# Tuning a nanobody against a bacterial nucleotidyltransferase domain

The target is a bacterial polymerase beta nucleotidyltransferase domain-containing protein.

Target sequence: MLTATDSAFTASSLREKAQPVIAEATRLLVAEFQPEQVWLFGSYAWGEPTEDSDLDLLVLVRDAEATSIQHVRQARRCLRSIDMAKDVLLQSKASFDRYKDVRASMSHQIAREGVLMYGGE

Starting nanobody, numbered sequentially along the chain: ELQLVESGGGLVQAGGSLTVSCAASGFTFILYAMHWSRQAPGKERELVATIDFLGRTTYADTVKGRFTISRDNAKNTLYLQMNSLKPEDTAMYYCARSWFSDLRRLYWGQGTQVTVSG

Here is the predicted structure of the unmutated complex.
Amino acid sequence: MLTATDSAFTASSLREKAQPVIAEATRLLVAEFQPEQVWLFGSYAWGEPTEDSDLDLLVLVRDAEATSIQHVRQARRCLRSIDMAKDVLLQSKASFDRYKDVRASMSHQIAREGVLMYGGE
Amino acid sequence: ELQLVESGGGLVQAGGSLTVSCAASGFTFILYAMHWSRQAPGKERELVATIDFLGRTTYADTVKGRFTISRDNAKNTLYLQMNSLKPEDTAMYYCARSWFSDLRRLYWGQGTQVTVSG
């Protein structure tokens, strides 16, 4: 049975193990999409990841047309060599910026608590 | 065992220069962002400079143009070159590492004292 202290230790160990994998996933997404930014969100960014936790990545692209279901499939395909469960979202930078000051939005949470992996602010 | 050991601090006259170093061990240095922070007597610790895992650097406005952060990944060593030093730069200087750019997850060294007289 895990205690709160054991959960914090486990989460830290999982982050350490995931670090090279997250870095490689970022490099692959940058090569594939030439995005404006890539963000890490979810339990690896602001929570306590477990062994069942997904790697949650948001790719911010310039062209809003490049956020379709086909582009999401393309993203998952380019990460198929990554040996972790993944949740990859695509959004235009313009849409992200529009919603990042809206308190209840996911964009707001990511902008305040996420980890910027690639790109400028 | 994870360690960050700062060195190179000392007493220097205003207008002078000093380089402080941080020797890192027990982790894969090149994968982490590295930071210098400082704490003057009676003040909160403040972030001075950062170099991330992609090599991008940032600086506090109070040191921009005078201080340079750099890393030697082959030697697992972080540097802070401090030029045009002022008495207000007097502080304990701390090396830190973070998981990517996440400042909520910092590991700190013990610090090295820099004292600027004049």

Every structure and outcome here comes from a computational prediction, and none has been confirmed by experiment.

## 1. F100L

F100L, in the nanobody's CDR3 loop, scores below the starting design. Leucine keeps the position hydrophobic but gives up the flat aromatic ring. Neither version is placed reliably on the target, so no particular contact explains the drop.

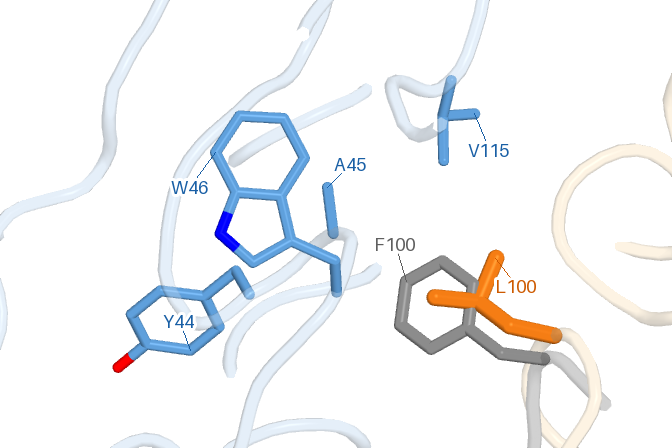
F100L near target Tyr44, Ala45, Trp46 and Val115, with the old binder laid onto the new pose, the old side chain gray, the new one orange and target residues blue. Each close-up shows one of several predicted models, with close polar atoms joined by dashes; only those that persist from model to model count as bonds in the text.

## 2. W99D

Next door in CDR3, W99D also scores below the start. A large aromatic side chain becomes a small acid that is costly to bury. Lost hydrophobic surface may matter, though the binding mode remains uncertain.

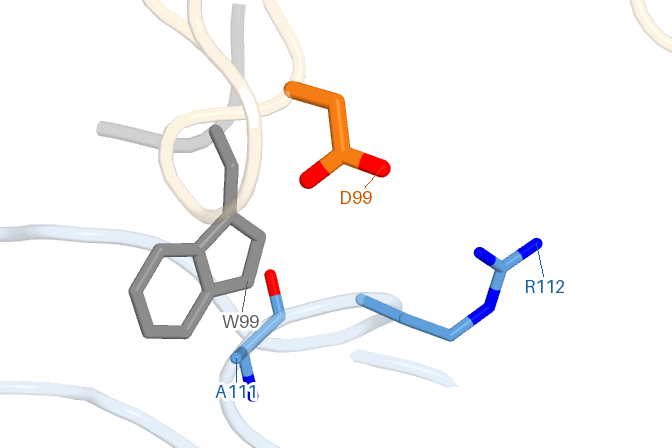
W99D near target Ala111 and Arg112, with the old binder overlaid on the new pose.

## 3. F100T

The starting design scores above F100T. Threonine is shorter and more polar than phenylalanine, offering less surface for packing, and the nanobody still has no well-defined place on the target.

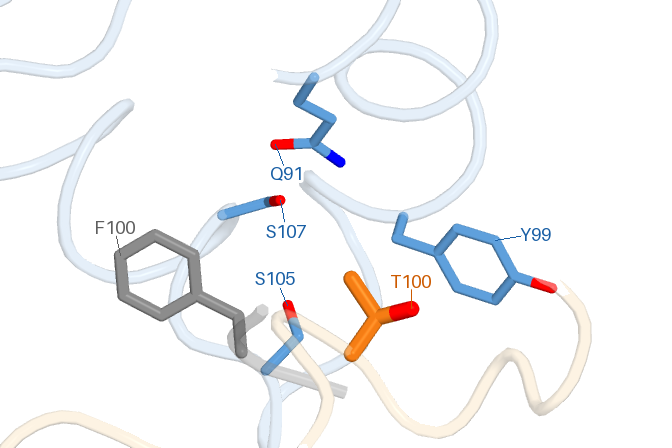
F100T with target Gln91, Tyr99, Ser105 and Ser107, the old binder superimposed on the new pose.

## 4. R105D

Reversing a CDR3 charge with R105D gives a design that scores below the start. With no trustworthy arrangement for either version, the loss cannot be traced to a broken salt bridge or a new repulsion.

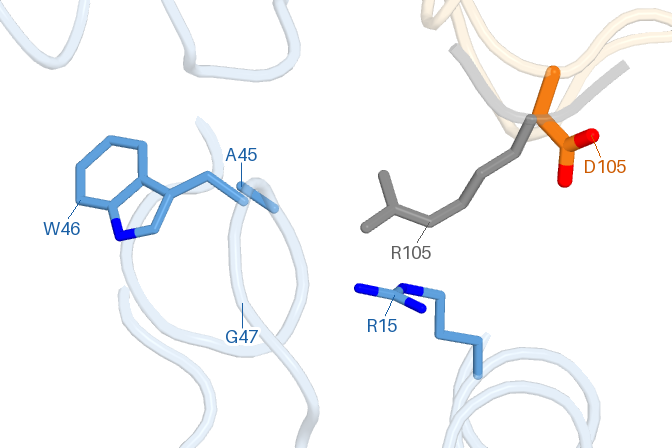
R105D with target Arg15, Ala45, Trp46 and Gly47.

## 5. W99T

W99T scores below the starting design, and its placement is unresolved. Since a neutral replacement loses as the acidic one does, the missing indole ring is a likelier common cause than charge.

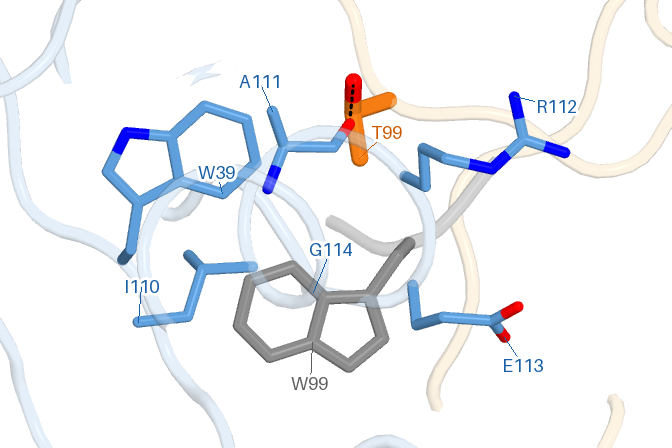
W99T near target Trp39 and Ile110 through Gly114, with the old binder laid onto the new pose.

## 6. F100M

With F100M, the nanobody again scores below the start. Methionine is sizeable and hydrophobic, but flexible where phenylalanine has a rigid face. No dependable interface emerges to show whether that is the reason.

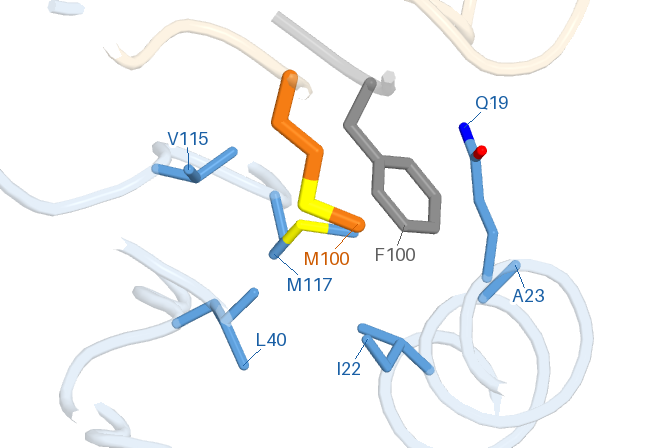
F100M with target Gln19, Ile22, Ala23, Leu40, Val115 and Met117.

## 7. F100Y

F100Y scores below the start, although it keeps the ring and adds only a hydroxyl. The docking stays ambiguous, but the substitutions here together suggest a preference for a side chain that is both aromatic and nonpolar.

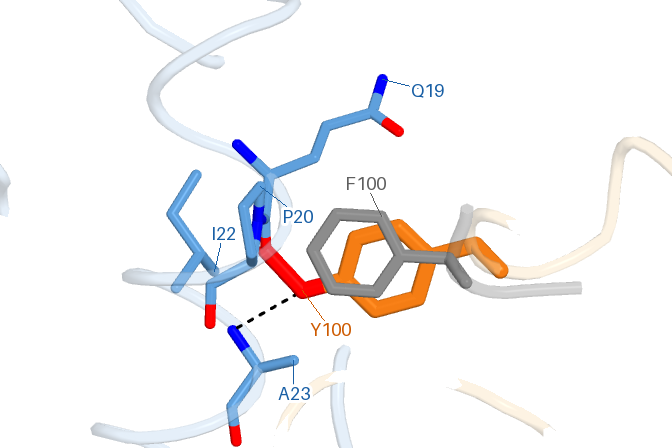
F100Y near target Gln19, Pro20, Ile22 and Ala23, with the old binder overlaid on the new pose.

## 8. D102F

D102F scores below the starting design. Trading a CDR3 acid for another aromatic ring yields no convincing complex, so simply making this loop greasier does not appear to help.

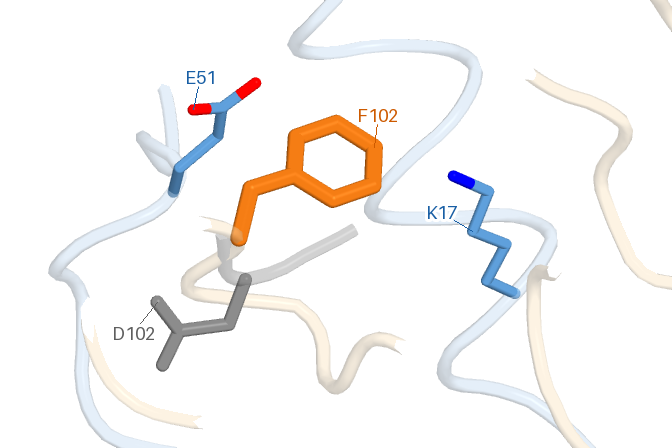
D102F near target Lys17 and Glu51, with the old binder superimposed on the new pose.

## 9. R97Y

The start also scores above R97Y and remains the best design so far. The mutation removes a long, positively charged side chain at the base of CDR3, but both complexes are too uncertain to interpret.

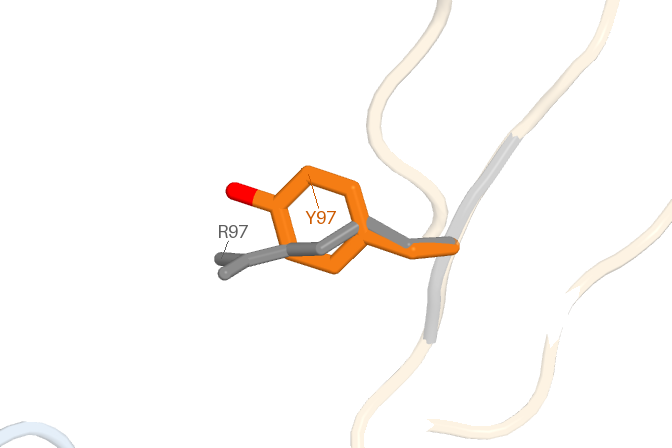
R97Y with the old binder laid onto the new pose and no target residue close enough to draw.

## 10. D52E

D52E, in CDR2, scores above the start and becomes the best design so far. The nanobody now settles into a credible pose, in which Glu52 just grazes Gly119 in a target loop.

Glutamate keeps the negative charge and reaches one methylene farther. That reach may help it approach the loop, though so faint a contact does not fully explain the gain.

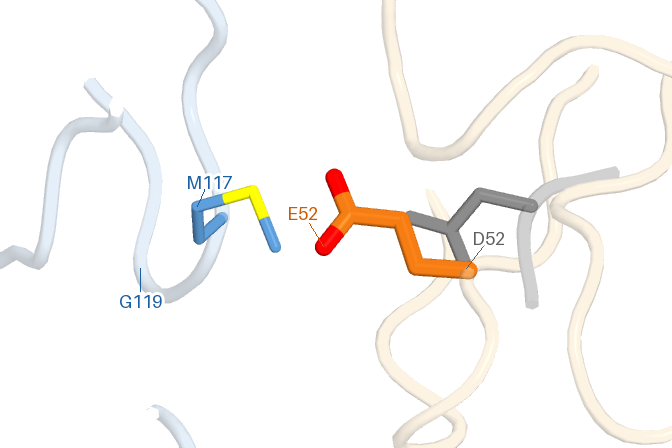
D52E with target Met117 and Gly119.

## 11. R104G

Added to D52E, R104G scores below the best design so far. Arg104 in CDR3 hydrogen-bonds to the backbone of target Ala45 and Glu113, and with glycine in its place the pose becomes unreliable again.

Arginine suits exposed backbone carbonyls because it carries several hydrogen-bond donors on a long arm. Glycine probably removes a tether and may also loosen the loop, so Arg104 stays.

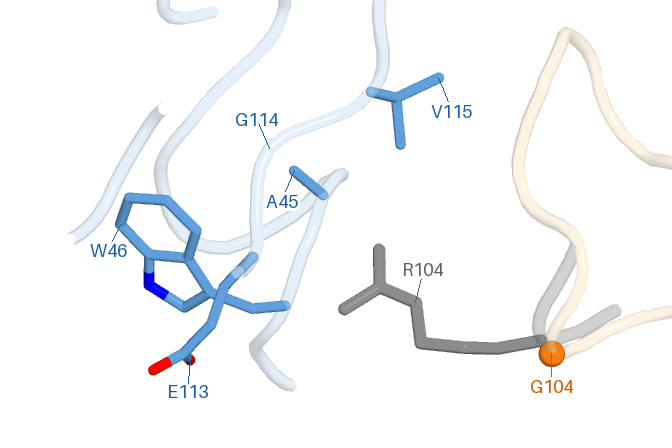
R104G with target Ala45, Trp46, Glu113, Gly114 and Val115.

## 12. Y32S

Y32S, in CDR1, scores far above the D52E design and is carried forward with that mutation. Tyr32 hydrogen-bonds to Glu16 and Gln19 on a target helix and rests against Gln19, whereas serine only brushes Gln19.

The benefit seems to come from elsewhere. Nanobody Arg97 gains a hydrogen bond to target Gln19, and nanobody Leu54 meets target Met117. Nanobody Leu31 moves from target Pro20 to Ala23, which the binder's Phe53 and Phe100 stop packing against. Plausibly, the bulky tyrosine keeps its neighbors from a better fit despite making good contacts itself.

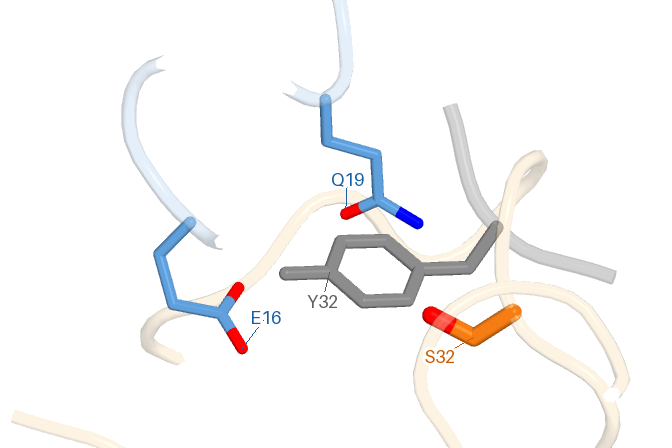
Y32S with target Glu16 and Gln19.

## 13. R97L

R97L scores far below the best design so far, which carries D52E and Y32S. Arg97 forms a salt bridge with target Glu16 and a hydrogen bond with Gln19. Leucine's side chain can make neither, and the nanobody loses its well-defined placement. This polar patch of helix appears to need a complementary partner.

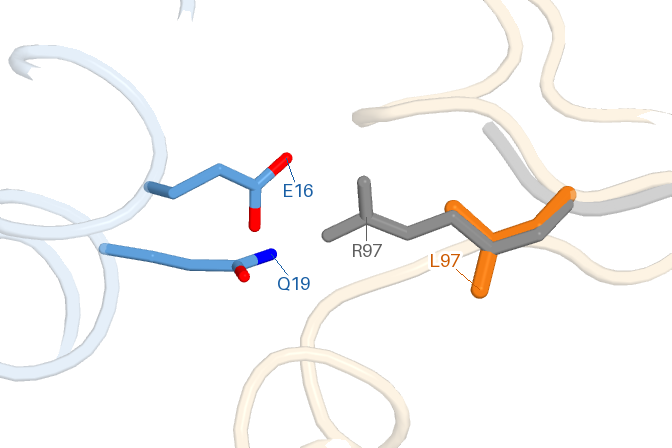
R97L near target Glu16 and Gln19, with the variant laid onto the earlier design's pose.

## 14. S101G

The best design so far scores above S101G. Ser101 in CDR3 makes only glancing contact with target Val115, and glycine makes no consistent contact.

Nanobody Phe100 trades target Val115 for Ala23, while the binder's Phe53 and Leu54 both lose their packing against target Met117. A more flexible backbone may seat the nanobody less well along this target strand.

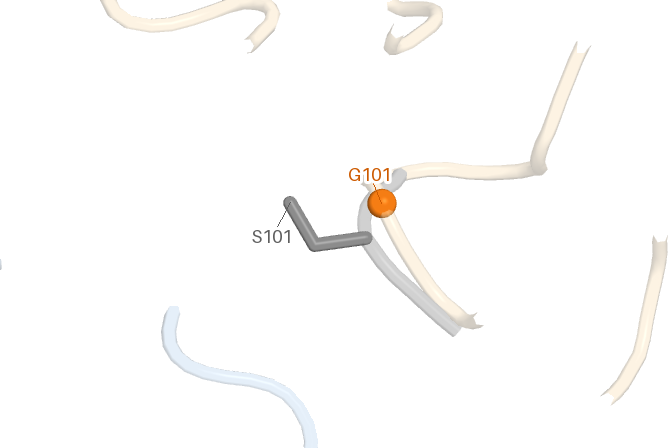
S101G, with no target residue close enough to draw.

## 15. R97N

R97N scores far below the best design so far. Asparagine is polar but short and neutral, and it holds no lasting contact where arginine reaches target Glu16 and Gln19.

Packing changes too: nanobody Leu31 returns to target Pro20, Phe53 regains target Ala23, Leu54 moves from target Met117 to Tyr118, and Phe100 leaves target Val115. With tyrosine, leucine and asparagine all losing, arginine's combination of reach and positive charge is probably what counts.

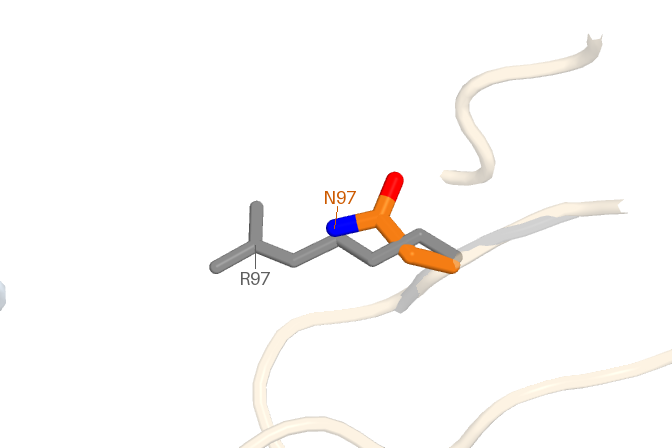
R97N with the old binder overlaid on the new pose and no target residue near enough to draw.

## 16. S101L

S101L scores far above the best design so far and is kept. Where serine only skims target Val115, leucine packs against target Leu116, and the two residues share a backbone-to-backbone hydrogen bond.

The pose shifts. Nanobody Glu52 now lies against target Tyr118 and hydrogen-bonds to the backbone of Gly119. Nanobody Leu31 moves from target Ala23 to Pro20, and the binder's Phe53 and Leu54 release target Met117.

Serine and glycine have the same backbone groups, so leucine's contribution is likely hydrophobic packing that holds the loop where it can pair with the strand.

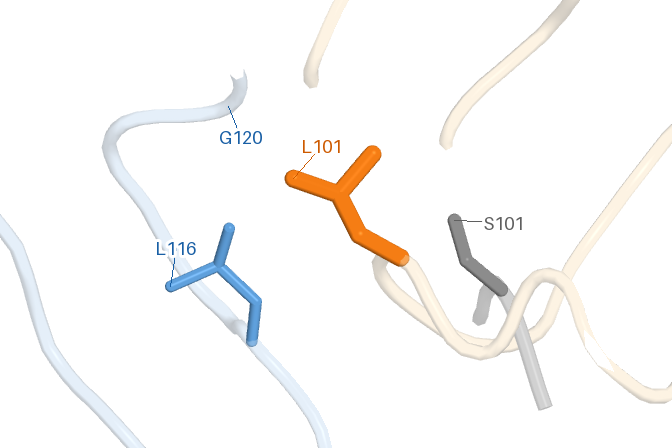
S101L with target Leu116 and Gly120.

## The final design

The best design overall combines D52E, Y32S and S101L. It scores far above the start, and its interface is predicted with confidence.

Final sequence: ELQLVESGGGLVQAGGSLTVSCAASGFTFILSAMHWSRQAPGKERELVATIEFLGRTTYADTVKGRFTISRDNAKNTLYLQMNSLKPEDTAMYYCARSWFLDLRRLYWGQGTQVTVSG

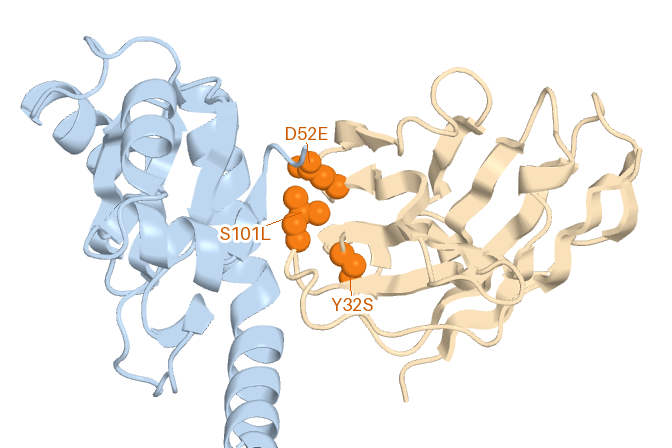
The final complex, with the target pale blue, the binder pale orange and the side chains that differ from the start as orange spheres.

## What this target wants from a binder

The predictions favor an aromatic core in CDR3 that spans the target's helix and neighboring strands. Nanobody Trp99 packs against target Arg15, Gln19, Ile22, Leu40 and Val115 and hydrogen-bonds to the Arg15 backbone. Phe100 covers target Gln19, Ile22, Ala23 and Met117, while hydrophobic Leu101 pairs with target Leu116. The binder's Leu31, Phe53 and Leu54 extend the packing along the helix, from target Gln19 to Val30.

Around that core, they favor charged side chains with the reach to meet their partners. Nanobody Arg97 and Asp102 form salt bridges with target Glu16 and Arg15, respectively. The target backbone offers further hydrogen bonds: Gly119 and Gly120 to nanobody Glu52, Gly120 to Arg56, and Glu113 to Arg104. At nanobody position 32, a small serine is preferred to tyrosine, apparently because it leaves its neighbors room.

The predictions disfavor replacing the binder's Arg97 most strongly. They also argue against glycine at 101 or 104, and against assuming that a residue's own contacts make it worth keeping. The tested replacements of Trp99, Phe100, Asp102 and Arg105 lose too, though that evidence is weaker because it comes from designs without a settled pose.